# Reshaping a minibinder against a DNA repair methyltransferase

The surface this binder covers combines a nonpolar patch near the target's C-terminus, a helix bearing charged side chains, and a loop containing glycine and proline. It belongs to methylated-DNA--protein-cysteine methyltransferase from Shewanellaceae, and the binder is a 71-residue minibinder that meets it with two helices. All structures and binding effects described here are computed predictions, not experimental findings.

Target sequence: MTTLSPKQRIWFIVNMIPSGNVLAYGKVADLAGLPGRARYVSKALKEAPEHLNLPWHRVINSQGKISFKLNTLHFQNQQERLRSEGIEVNKGKISLSKFEWKPDMATLVLSLPF

Starting binder: QPKLTEEEVERYAHKLRIYLRVFIYYYNRYVRSVEEGDDDVEADLERLEEAYESLRAIAEAFLRRLEEAQQ

Modelled complex:
Amino acid sequence: MTTLSPKQRIWFIVNMIPSGNVLAYGKVADLAGLPGRARYVSKALKEAPEHLNLPWHRVINSQGKISFKLNTLHFQNQQERLRSEGIEVNKGKISLSKFEWKPDMATLVLSLPF
Amino acid sequence: QPKLTEEEVERYAHKLRIYLRVFIYYYNRYVRSVEEGDDDVEADLERLEEAYESLRAIAEAFLRRLEEAQQ
């Protein structure tokens, strides 16, 4: 039996975020069992193998904002990806009340392979 | 009902360890937020409540499985 590493847990969680939803870095960290390690989530996403095609664009900060500086190429790419999924983005801001993924936590954690 | 294997027990223990760590983290944050009068008290409480529900769900599933193995 092989257990998932901290990075693999993050990648698994991010891949579960549905199209049309977002999730804050800190909540990804919580689900992965790494409370308080939102910066580590950002690092783990940058290190993800390209073949995983993770929906990294669905991860935003706790204020509902894209973390890249306004009008950079990365910012525009993430904004375009989010908008293509029907998510309203206004100058990098997204309504968490409308678009944050809110799964039933008991069901989710029992279904995880870790 | 089949008996619990060591692997199955380790899986439940691993889940409990993961989500107990999350619960403890938010318990400590919530207590600090209350003591300091931080604006984050409600947010920390929500995160703590979510951590509790996750931990409780895993604990209840494990207890149910243990009861099944004894029948």

On the binder's first helix, K15 hydrogen-bonds to the backbone of target V109, L112 and F114, while I18, Y19, V22, Y25 and Y26 continue the contact surface toward target D30 and P35. On the second helix, binder R47 forms a salt bridge with target D30, and binder S54, A57 and I58 lie over target A106 and V109.

## Trial 1: K15M and Y25Q

Introduced into this binder, K15M and Y25Q are a large setback for predicted binding. Methionine cannot donate the lysine's hydrogen bonds to the target backbone, and glutamine lacks the ring that rests on target P35 and G36. No reliable bound arrangement emerges, so the damage cannot be traced to either mutation. Both are discarded.

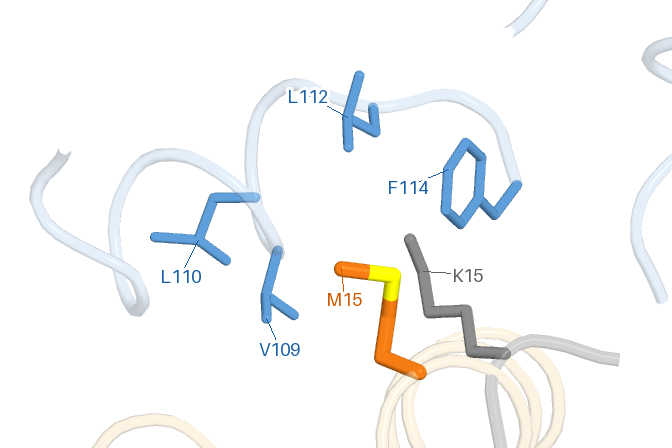
Binder K15M near target V109, L112 and F114, with the old side chain in gray, the new one in orange and target residues in blue. In every panel, a dashed line is a polar contact in that particular model; some don't hold up in repeat predictions, and the text doesn't count them.

## Trial 2: A57V and I58V

When A57V and I58V are introduced, the complex is predicted to be weaker. On the second helix, V57 reaches beyond target A106 to V109 and L110, and V58 still meets V109. However, binder Y19 loses target L31, and binder K15 stops resting against target F114. Redistributing bulk on one helix may disturb how the other sits. The starting design stays.

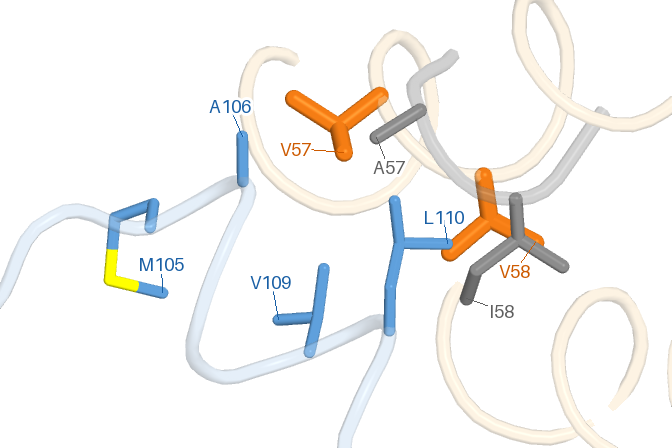
Binder A57V and I58V beside target M105, A106, V109 and L110.

## Trial 3: R47H and E50R

With R47H and E50R, the binder is expected to grip the target about the same. Histidine gives up the salt bridge to target D30, and R50 puts a positive charge near target K27. Both changes look unfavorable, so these charges may matter little, or a new contact between binder A61 and target L110 may compensate. Neither mutation is kept.

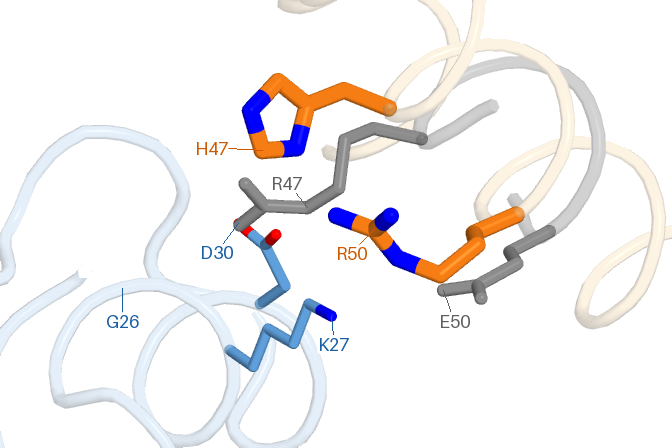
Binder R47H and E50R with target G26, K27 and D30.

## Trial 4: Y19F and R21I

The pair Y19F and R21I leaves modelled target engagement comparable to the best design so far. Without its hydroxyl, F19 loses the backbone hydrogen bond to target L31, along with the packing there, but still touches V109. I21 lies against target P35 as the arginine did. The hydrogen bond appears dispensable, though the pair is not adopted.

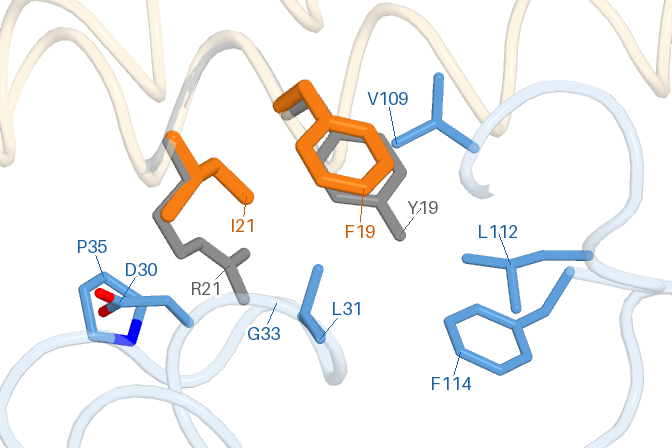
Binder Y19F and R21I among target residues including L31, P35 and V109.

## Trial 5: R11K and Y19F

Against the target, R11K with Y19F brings essentially no predicted change from the best design so far. K11 inherits the arginine's contact with target M1. F19 again lets go of target L31, this time lying against V109 and L112, which supports the idea that the ring matters more than its hydroxyl. The starting design remains in place.

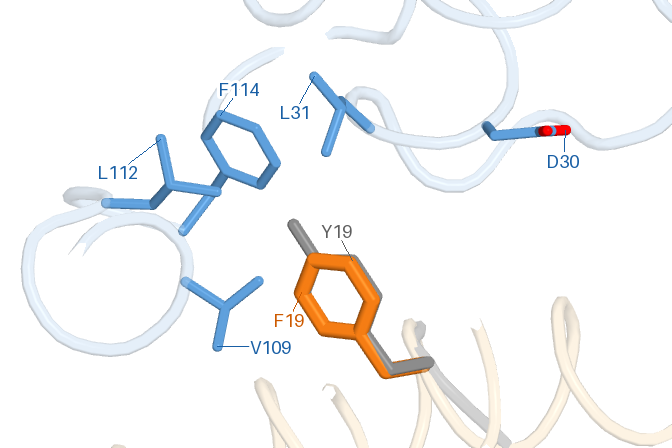
Binder Y19F near target L31, V109 and L112.

## Trial 6: Y19V and I58G

Introduced together, Y19V and I58G are a major setback for computed binding. V19 only grazes target M105, and G58, with no side chain, abandons target V109. Binder K15 also loses its hydrogen bond to target F114. Removing bulk from both helices probably leaves the nonpolar patch poorly covered, and the pair is dropped.

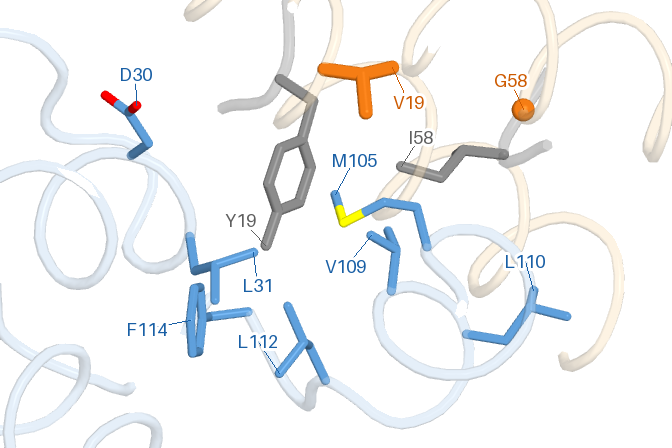
Binder Y19V and I58G with target L31, M105 and V109.

## Trial 7: I18L and I58K

When I18L and I58K are introduced, the modelled complex is much weaker. The original I18 rests on target R9 and F114, whereas the differently branched leucine only brushes G33 and F114. K58 still reaches target V109 but brings a charge to a nonpolar surface. Either mismatch could be responsible, and neither mutation is retained.

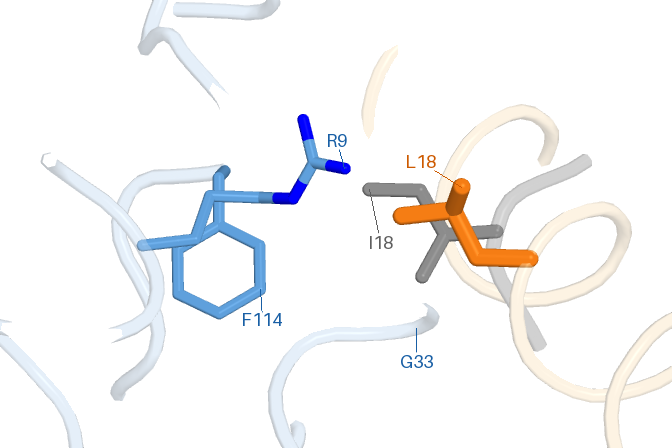
Binder I18L beside target R9, G33 and F114.

## Trial 8: K15T and Y19W

With K15T and Y19W, the binder is predicted to grip far worse. The short threonine touches target V109 but makes none of the lysine's backbone hydrogen bonds. The larger W19 settles against target D30, L31 and M105, and the binder shifts on the surface. Lost anchoring, added bulk or both may explain the result. The pair is set aside.

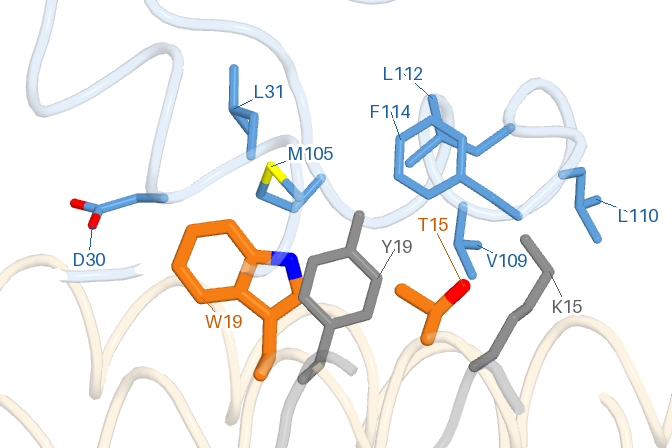
Binder K15T and Y19W with target D30, L31, M105 and V109.

## Trial 9: R11L and I58W

The effect of R11L and I58W is a sharp reduction in predicted engagement. Beforehand, R11 contacts target M1 and I58 contacts V109; afterward, the binder cannot be placed with confidence. Tryptophan may be too large for position 58, but there are no dependable contacts to confirm this. The starting design is still the best design so far.

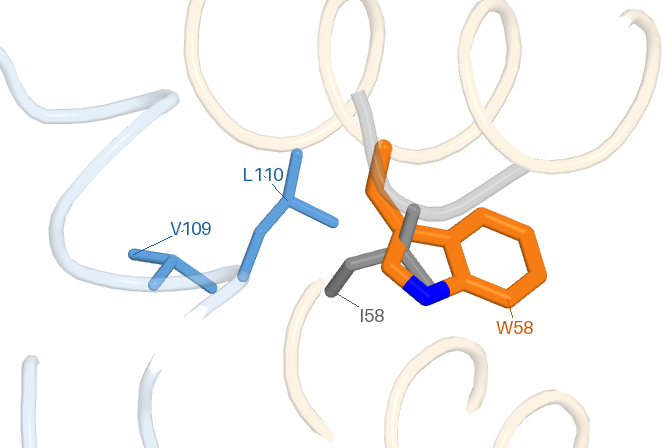
Binder I58W near target V109 and L110.

## Trial 10: Y26W and S54M

Against the target, Y26W with S54M is a predicted improvement on the best design so far. W26 preserves the tyrosine's hydrogen bonding and packing with target D30. Where the small serine meets only target V109, methionine spans L31, M105 and V109, and binder I58 now also reaches target L110. Fuller coverage of the nonpolar patch is a plausible cause, although the mutations are not tested separately. Both are carried forward.

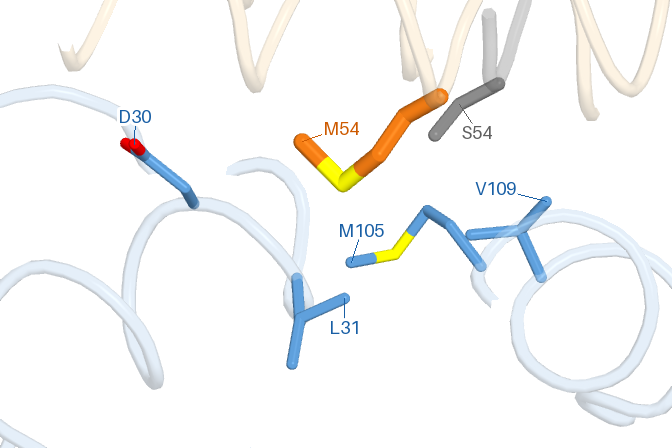
Binder S54M with target L31, M105 and V109.

## Trial 11: R11K and H14L

Introduced into the updated binder, R11K and H14L are neutral for predicted binding. Position 11 has no lasting target contact here as either arginine or lysine. L14 gives up the histidine's contacts with target T2 and F114, suggesting that these contribute little. Neither mutation is kept.

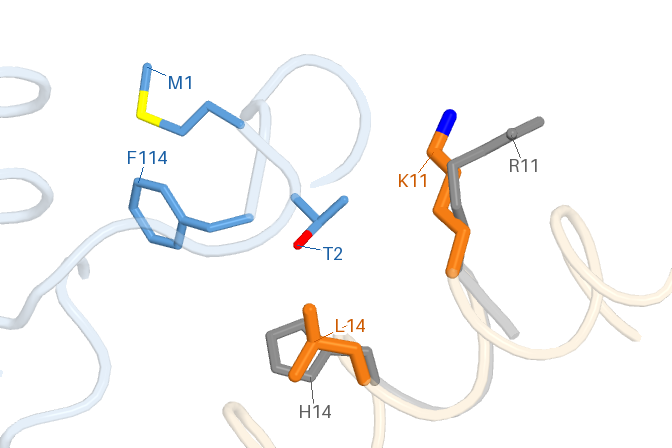
Binder H14L and R11K near target M1, T2 and F114.

## Trial 12: Y25R and I58T

When Y25R and I58T are introduced, the complex is computed to be weaker. R25 lies along target P35 and G36 as the tyrosine did, but the smaller, more polar T58 scarcely reaches target V109 and L110. The contacts point toward position 58, though losing the aromatic ring could also cost something. Both mutations are dropped.

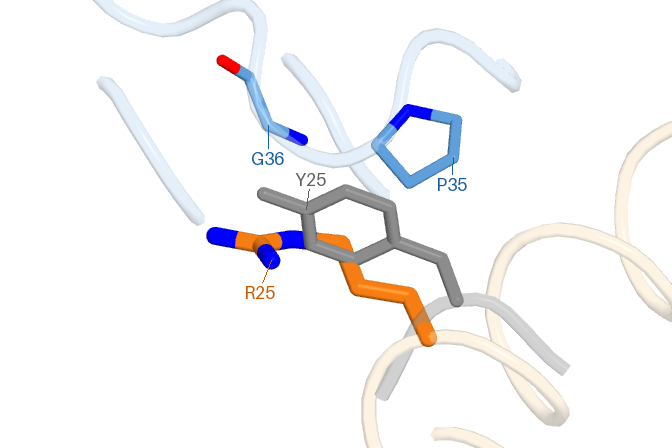
Binder Y25R beside target P35 and G36.

## Trial 13: H14R and I18Y

With H14R and I18Y, the binder is predicted to grip the target better. In the best design so far, I18 touches only target F114. Tyrosine keeps that contact, extends to target R9 and G33, and hydrogen-bonds to R9. R14 leaves target T2 and F114 and merely skims T3. The tyrosine's reach and polar tip seem the likelier explanation, but its effect is not isolated. Both mutations are carried forward.

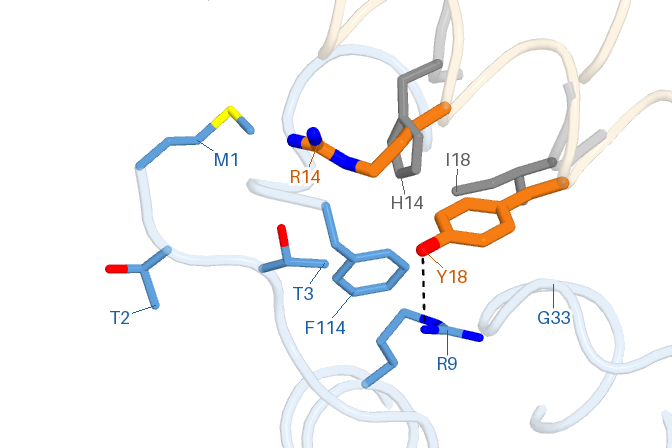
Binder I18Y and H14R with target T2, T3, R9, G33 and F114.

## Trial 14: E7D and E50N

The pair E7D and E50N leaves computed engagement comparable to the best design so far. Position 7 makes no stable target contact before or after, and N50 touches target M105 as the glutamate did. Binder E46 gains a salt bridge with target K27 but also approaches the like-charged E100, effects that may cancel. The pair is not adopted.

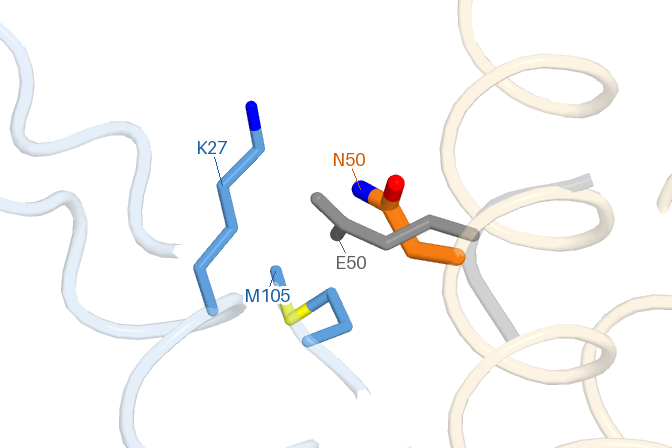
Binder E50N near target K27 and M105.

## Trial 15: K15E and E53D

Against the target, K15E with E53D is a severe predicted regression, with no trustworthy bound arrangement. E53 has no steady target contact to lose, so suspicion falls on position 15. Lysine donates hydrogen bonds to the backbone of target V109 and L112, whereas a negatively charged glutamate would be expected to repel those carbonyl oxygens. Both mutations are discarded.

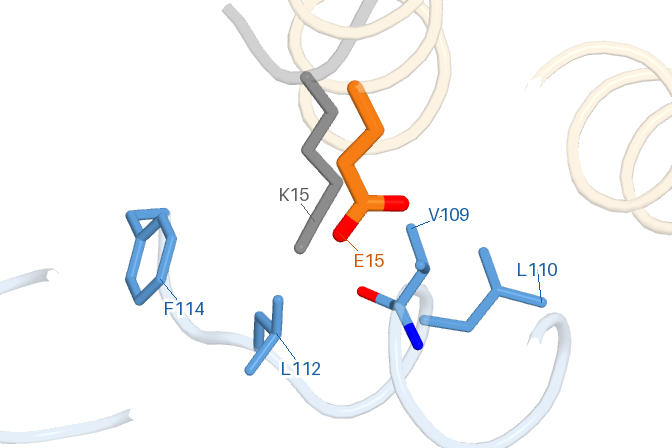
Binder K15E beside target V109, L112 and F114.

## Trial 16: K15H and M54S

Introduced into this binder, K15H and M54S are a large setback for modelled binding. Histidine retains the backbone hydrogen bonds to target V109 and L112 but rests on V109 in place of F114. Back as serine, position 54 loses target V109 and hardly reaches M105, while binder W26 loses its packing against target D30. Those backbone bonds alone appear insufficient, and the pair is not kept.

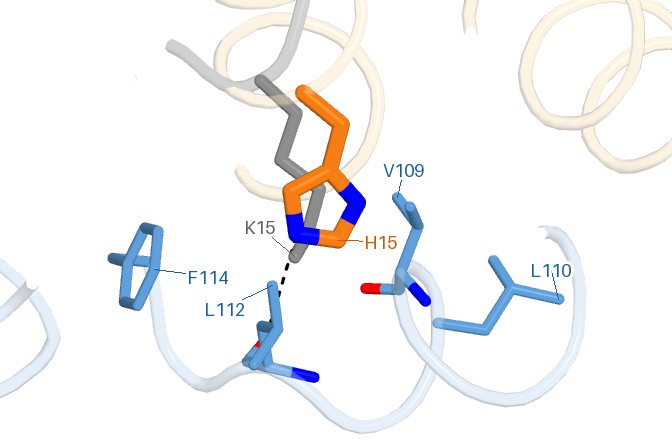
Binder K15H with target V109, L110, L112 and F114.

## The resulting design

The best design overall comes from trial 13. It carries H14R, I18Y, Y26W and S54M, is predicted to bind better than the starting design, and has a confidently modelled interface.

Final binder: QPKLTEEEVERYARKLRYYLRVFIYWYNRYVRSVEEGDDDVEADLERLEEAYEMLRAIAEAFLRRLEEAQQ

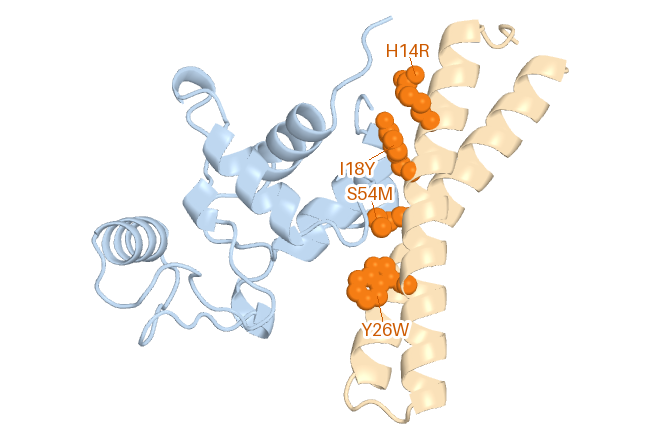
The whole final complex, with the target in pale blue, the binder in pale orange and the side chains that differ from the start as orange spheres.

## What this target wants from a binder

On the binder's first helix, the predictions favor lysine at position 15, hydrogen-bonded to the backbone near the target's C-terminus. Every replacement fares far worse, although each comes with a second mutation. They also favor tyrosine at 18, reaching target R9, G33 and F114, and either tyrosine or phenylalanine at 19. Farther along, the best design keeps V22 and Y25 against target P35 and uses a hydrogen-bonding aromatic, W26, against target D30.

On the second helix, the predictions favor well-fitted nonpolar side chains over target M105, A106, V109 and L110: methionine at 54, alanine at 57 and isoleucine at 58. Binder positions 7, 11, 14, 21, 47 and 50 appear more forgiving, since each can change without a predicted loss.

With the caution that all mutations come in pairs, the predictions argue against replacing K15, making position 19 much smaller or larger, returning position 54 to serine, or putting a smaller, polar, charged or very bulky residue at 58.